Client: Which surface does this minibinder cover on the heavy-metal-associated domain-containing protein from Mucilaginibacter?

Target sequence: MEAITNSTVEVFKTNVHTTAAAAMLVALLQKRITNSHVNFDLDDCDKVLRIEGTDVSHQLVIELLKKHGYLCELLDD

Starting binder: SKLSRKEMIEIAPKKLKEIIKEGKPEEFVERLEEVIESMESELAKQQLTKLVELLKNNDEENAKKLMRKIIYAFPEEAEEMVKALVEVV

Computed backbone of the complex, before any changes:
């Protein structure tokens, strides 16, 4: 565990539908965003991706999912 | 009974609009401050404190957006928030 001083929680809507895809993407995201906690809510109609961490880059998350064939956008505003 | 995320997403903005229309957002603020005081999660407290500030500033639109984020980001804490909201008479 690293010291966390100004962490945030970011949420995205996605089209990730399976636990296997979610588990793969969690592993990839946690590798790219060190000291993060990442999970999907696949029971949700928006298949929400939740990331807790510091300096979470929205563009990094969106592009990573896009690379693997998934849509991702910030849970609106 | 436990509120589902879907129920919270539907209920919270409607009830907030209702209590603002009835001139009662201060009662929701009071209940939120009690919930925040007893809450263990510092991240959730931080977000609910922002919500209190938005409500005090009469910023209904950003308050609704923040409540939605809280429901997804902190589902257990969001349940306490929504219970406090629906209990405003």
């Amino acid at each position: 565990m690293e010291a966390i001083t100004n962490s945030t929680v970011e949420v995205f809507k996605t089209n990730v539908h399976t636990t296997a895809a979610a588990a793969m993407l969690v592993a990839l995201l946690q590798k790219r965003i060190t000291n993060s906690h990442v999970n999907f809510d696949l029971d949700d109609c928006d298949k929400v991706l939740r990331i807790e961490g510091t300096d979470v880059s929205h563009q990094l998350v969106i592009e990573l999912l896009k690379k693997h064939g998934y849509l991702c956008e910030l849970l609106d505003d | 009974s436990k509120l589902s995320r879907k129920e919270m997403i539907e209920i919270a903005p409607k009830k907030l609009k209702e209590i603002i229309k009835e001139g009662k957002p201060e009662e929701f603020v009071e209940r939120l401050e009690e919930v925040i005081e007893s809450m263990e999660s510092e991240l959730a407290k931080q977000q609910l404190t922002k919500l209190v500030e938005l409500l005090k500033n009469n910023d209904e639109e950003n308050a609704k957006k923040l409540m939605r984020k809280i429901i997804y980001a902190f589902p257990e804490e969001a349940e306490e928030m929504v219970k406090a909201l629906v209990e405003v008479v």

Consultant: It covers a set of strands bearing valines, bordered by loops rich in aspartate. The binder's fourth helix makes most of the starting contacts. All structures and outcomes here are computed, not measured, so real binding may differ.

Client: What comes of lysine in place of Leu43 and glutamine in place of Glu53, both in the binder's third helix?

Consultant: The rank is about level, and the starting binder remains the parent sequence. Leucine rests against the target's Ser7 and Glu52, whereas lysine forms a hydrogen bond and a salt bridge with them, to no evident advantage. Neither residue at position 53 holds a target contact.

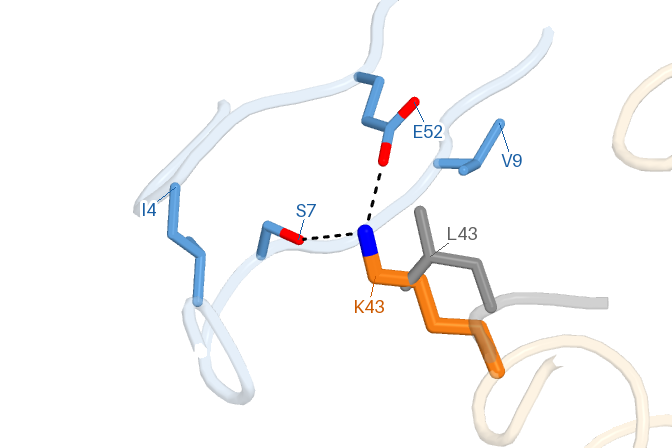
Lysine (orange) in place of the binder's Leu43 (gray), with target residues including Ser7 and Glu52 in blue. These views use one predicted model apiece and draw its polar contacts as dashes; the description keeps to bonds found in a majority of the models.

Client: And glutamate in place of Tyr72, in the fourth helix?

Consultant: Computed binding goes down, so tyrosine stays. Its ring lies against the target's Val11, Asp44, Val48 and Leu75, and it hydrogen-bonds to Asp44. The mutant cannot be placed reliably, but a negative charge probably suits neither the hydrophobic residues nor the aspartate.

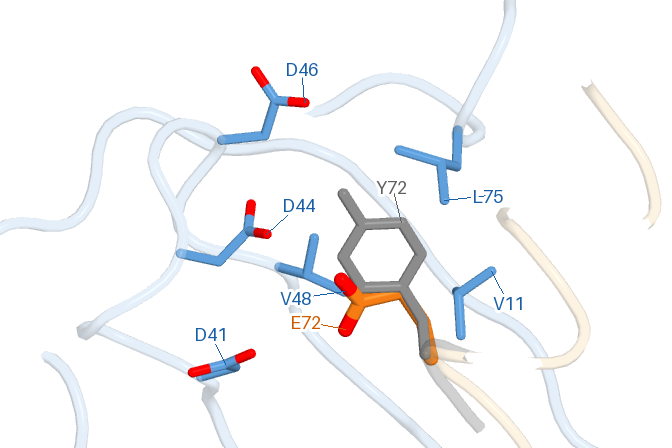
Glutamate in place of Tyr72, with the target's Val11, Asp44, Val48 and Leu75.

Client: Suppose one round combines arginine in place of Leu43, isoleucine in place of Lys65, histidine in place of Tyr72 and leucine in place of Ala73.

Consultant: That ranks lower and is dropped. In the parent sequence, Lys65 only grazes the target's Asp77, while Ala73 sits against target Val9 and hydrogen-bonds through its backbone to target Arg50. Leucine might crowd that spot, but with four mutations and an uncertain pose, none can be singled out.

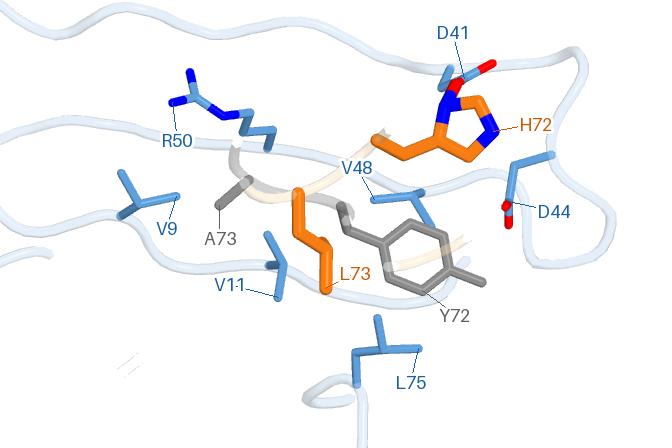
Histidine in place of Tyr72 and leucine in place of Ala73, with the target's Val9, Asp44 and Arg50.

Client: How about glutamine in place of Leu43?

Consultant: It ranks higher and becomes the parent sequence. The side chain trades the target's Ser7 and Glu52 for contact with Thr8 and a hydrogen bond to the Val9 backbone. An amide suits exposed strand backbone, which may explain the gain. The binder's Lys6 also picks up target Asp43.

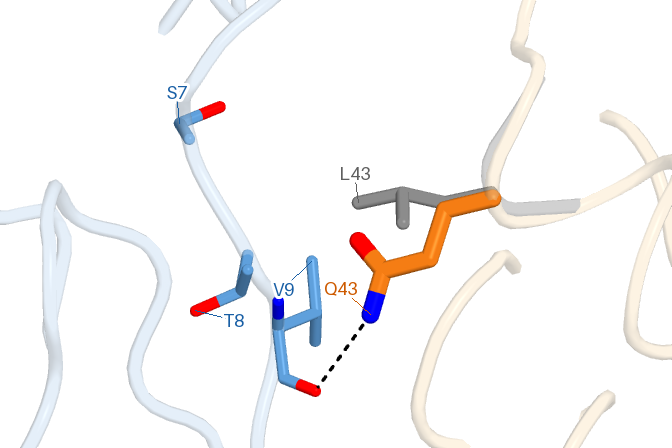
Glutamine in place of Leu43, with the old binder laid onto the new pose beside the target's Ser7, Thr8 and Val9.

Client: What does lysine in place of Ile9 do, in the first helix?

Consultant: Computed binding holds steady, and the mutation is not kept. Isoleucine has no lasting target contact, while lysine forms a salt bridge with target Asp44. The binder's Lys6 loses target Asp43, possibly offsetting that.

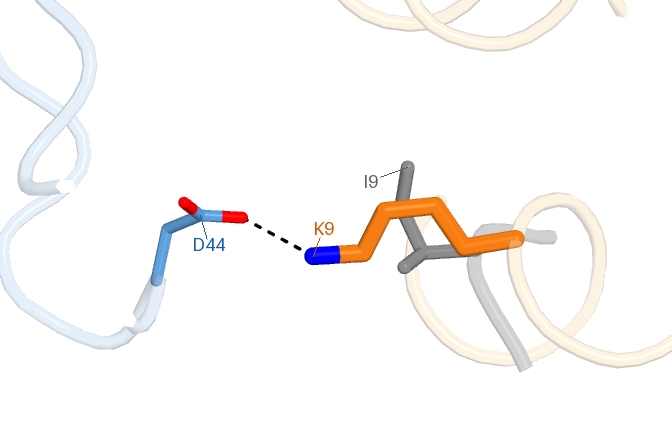
Lysine in place of Ile9, with the target's Asp44.

Client: And tyrosine in place of Lys69, in the fourth helix?

Consultant: The design ranks lower, so lysine stays. It lies against target Val11, and tyrosine yields no dependable pose. A rigid ring may fit poorly where a flexible, positive chain sits near the target's acidic tail.

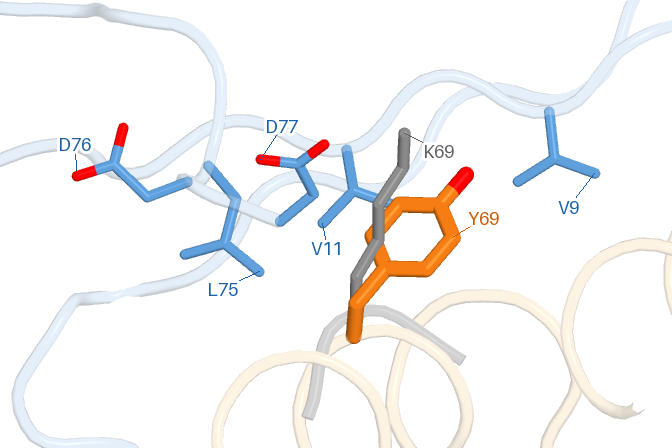
Tyrosine in place of Lys69, with the target's Val11, Asp76 and Asp77.

Client: What about histidine in place of Tyr72, by itself?

Consultant: Computed binding goes up, and histidine is carried forward. It keeps the hydrogen bond to target Asp44 and the contacts with Val48 and Leu75, though a backbone hydrogen bond to target Arg50 disappears. Perhaps the smaller polar ring fits more comfortably. Its earlier appearance in a lower-ranking combination was a poor guide to its own effect.

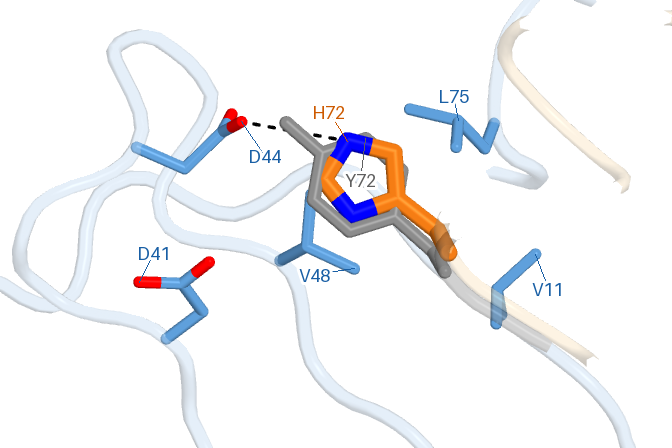
Histidine in place of Tyr72, with the target's Asp44, Val48 and Leu75.

Client: How does phenylalanine in place of Leu48 fare, in the third helix?

Consultant: The rank is essentially unchanged, and the parent sequence stands. Neither side chain engages the target consistently.

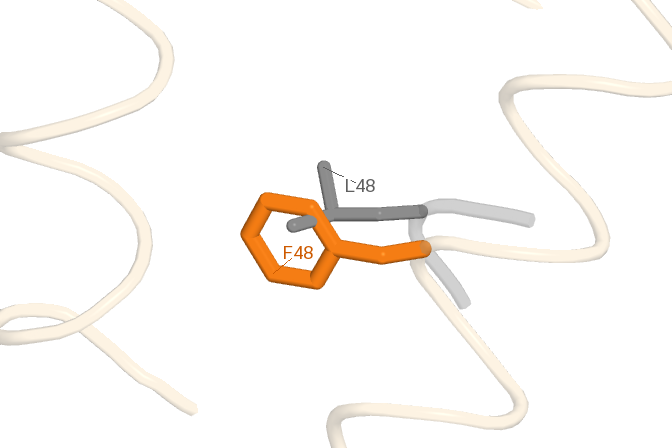
Phenylalanine in place of Leu48, with no target residue near enough to draw.

Client: And lysine in place of Gln43?

Consultant: That ranks lower, so glutamine remains. Lysine shifts to the target's Ser7 and bonds to its backbone, giving up Thr8 and Val9. This suggests that where the hydrogen bond lands matters more than simply having one.

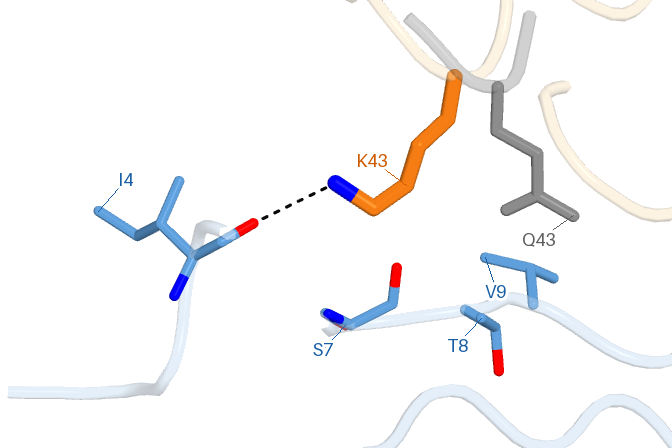
Lysine in place of Gln43, with the target's Ser7, Thr8 and Val9.

Client: What happens with arginine in place of His72?

Consultant: Computed binding goes down sharply, and histidine stays. Arginine still touches the target's Val48 and Leu75 and forms salt bridges with Asp44 and Asp46, but the binder's Arg68 loses its own bridges to that pair. The arginines appear to compete, and a new bridge from binder Lys69 to target Asp76 does not compensate.

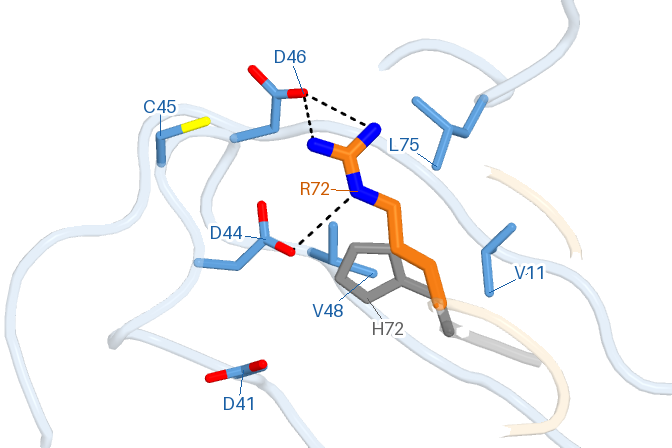
Arginine in place of His72, with the target's Asp44, Asp46, Val48 and Leu75.

Client: Take alanine in place of Val35, in the second helix, with phenylalanine in place of Ser41, in the following loop.

Consultant: The pair ranks higher, and both enter the parent sequence. Phenylalanine settles against target Val9, whereas serine had no stable partner. Position 35 makes no regular target contact either way. Covering the hydrophobic valine is a plausible reason, though neither mutation is tested alone.

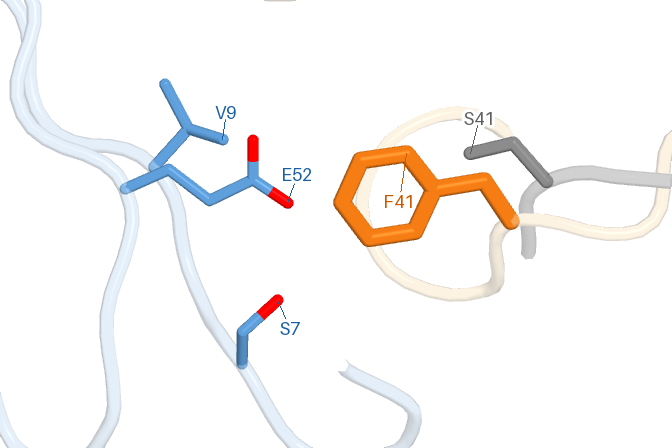
Phenylalanine in place of Ser41, with the target's Ser7, Val9 and Glu52.

Client: On this parent sequence, what does arginine in place of His72 do?

Consultant: It again ranks far lower and is discarded. Arginine takes the target's Asp44 and Asp46 from binder Arg68 and now also lacks histidine's contact with target Val48. The binder's Arg5 stops resting against target Asp41 too. Competition for the aspartates again seems likely.

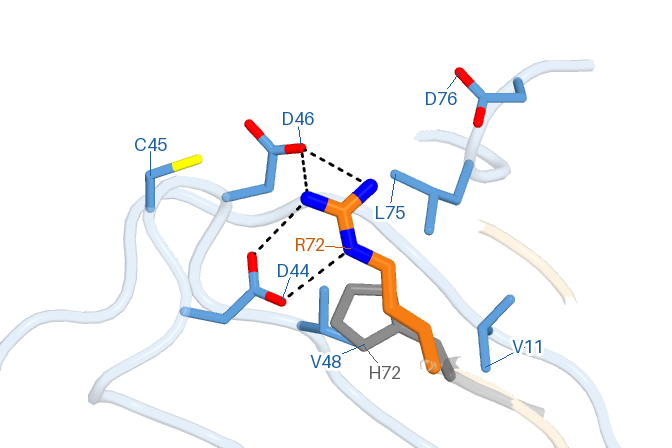
Arginine in place of His72, with the target's Asp44, Asp46 and Leu75.

Client: And histidine in place of Lys69?

Consultant: Computed binding goes down steeply, so lysine is retained. Both residues touch target Val11, so the contacts do not explain it. As with tyrosine, losing positive charge or flexibility could be responsible.

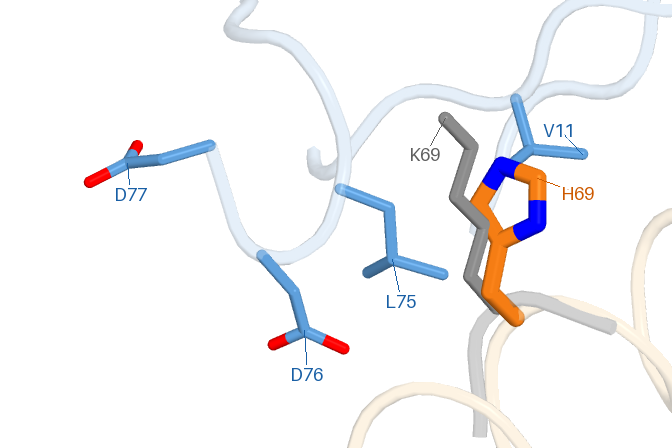
Histidine in place of Lys69, with the target's Val11, Asp76 and Asp77.

Client: What of a round with lysine in place of Ile9, glutamate in place of Lys14, lysine in place of Ser38 and lysine in place of Glu76?

Consultant: Together they rank higher, and all are kept. Unlike isoleucine, binder Lys9 reaches the target, bridging Asp41 and Asp44. The others, in the first, second and fifth helices, have no persistent target contact before or after. Extra net positive charge may suit this acidic surface, but Lys9 alone made little difference earlier, so the credit stays with the group.

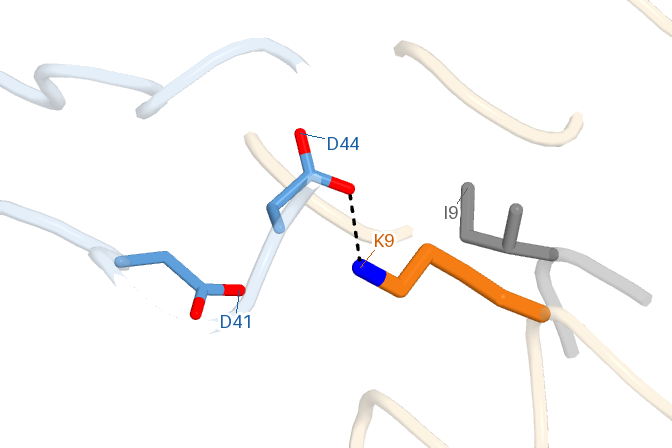
Lysine in place of Ile9, with the target's Asp41 and Asp44.

Client: How about histidine in place of Gln43?

Consultant: Computed binding goes up, giving a new parent sequence. Histidine preserves the contacts with target Thr8 and Val9, including the hydrogen bond to the Val9 backbone. Binder Phe41 gains target Ser7, and binder Ala73 moves from target Val11 to Val9, so the ring may help its neighbours settle.

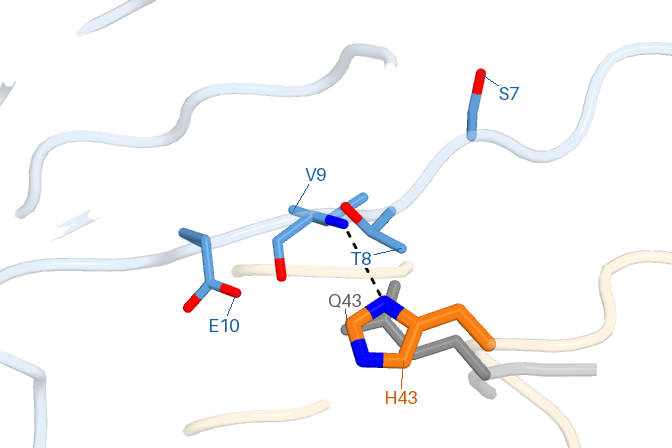
Histidine in place of Gln43, with the target's Ser7, Thr8 and Val9.

Client: And arginine in place of Leu54, in the third helix?

Consultant: It ranks higher and is adopted. Leucine has no steady partner on the target, but the longer arginine hydrogen-bonds to the backbone of the terminal Asp77. Binder Lys65 gains a salt bridge with target Asp76, and binder Lys69 meets Asp77. Together they probably hold the acidic tail in place.

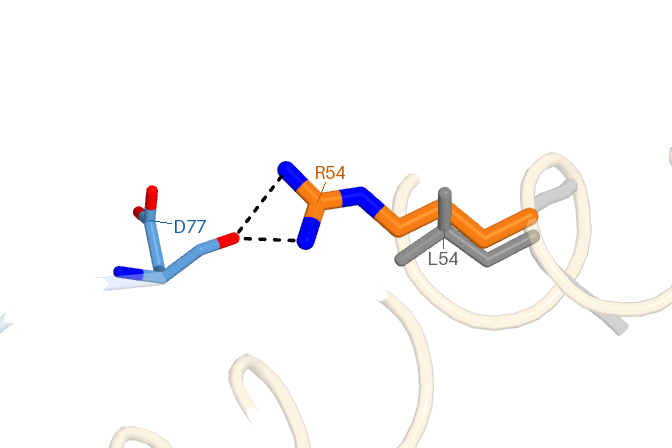
Arginine in place of Leu54, with the target's Asp77.

Client: Which design is best overall?

Consultant: That one, which ranks far higher than the start and has a confidently predicted interface. It carries Lys9, Glu14, Ala35, Lys38, Phe41, His43, Arg54, His72 and Lys76.

Final binder: SKLSRKEMKEIAPEKLKEIIKEGKPEEFVERLEEAIEKMEFEHAKQQLTKLVERLKNNDEENAKKLMRKIIHAFPKEAEEMVKALVEVV

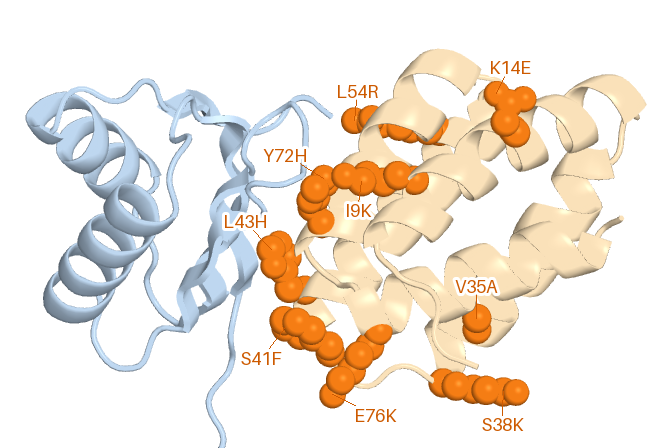
The whole final complex, with the target pale blue, the binder pale orange and side chains that differ from the start as orange spheres.

Client: So what does this target want from a binder?

Consultant: The predictions favor close packing on the strands, with positive charges facing the acidic loops. The binder's Phe41, Ala73 and Phe74 give target Val9 a hydrophobic cover. Binder position 43 does best with a side chain that hydrogen-bonds to that valine's backbone, histidine ahead of glutamine. Position 72 favors a polar ring, histidine ahead of tyrosine, bonding to target Asp44 while touching Val48 and Leu75.

Around these, the binder's Arg5, Lys9 and Arg68 meet the target's Asp41, Asp44 and Asp46, while its Arg54, Lys65 and Lys69 engage the target's tail. The predictions argue against tyrosine or histidine at binder position 69, lysine at 43, and glutamate or arginine at 72. Even on an acidic target, a new salt bridge can lower computed binding if it displaces an existing one.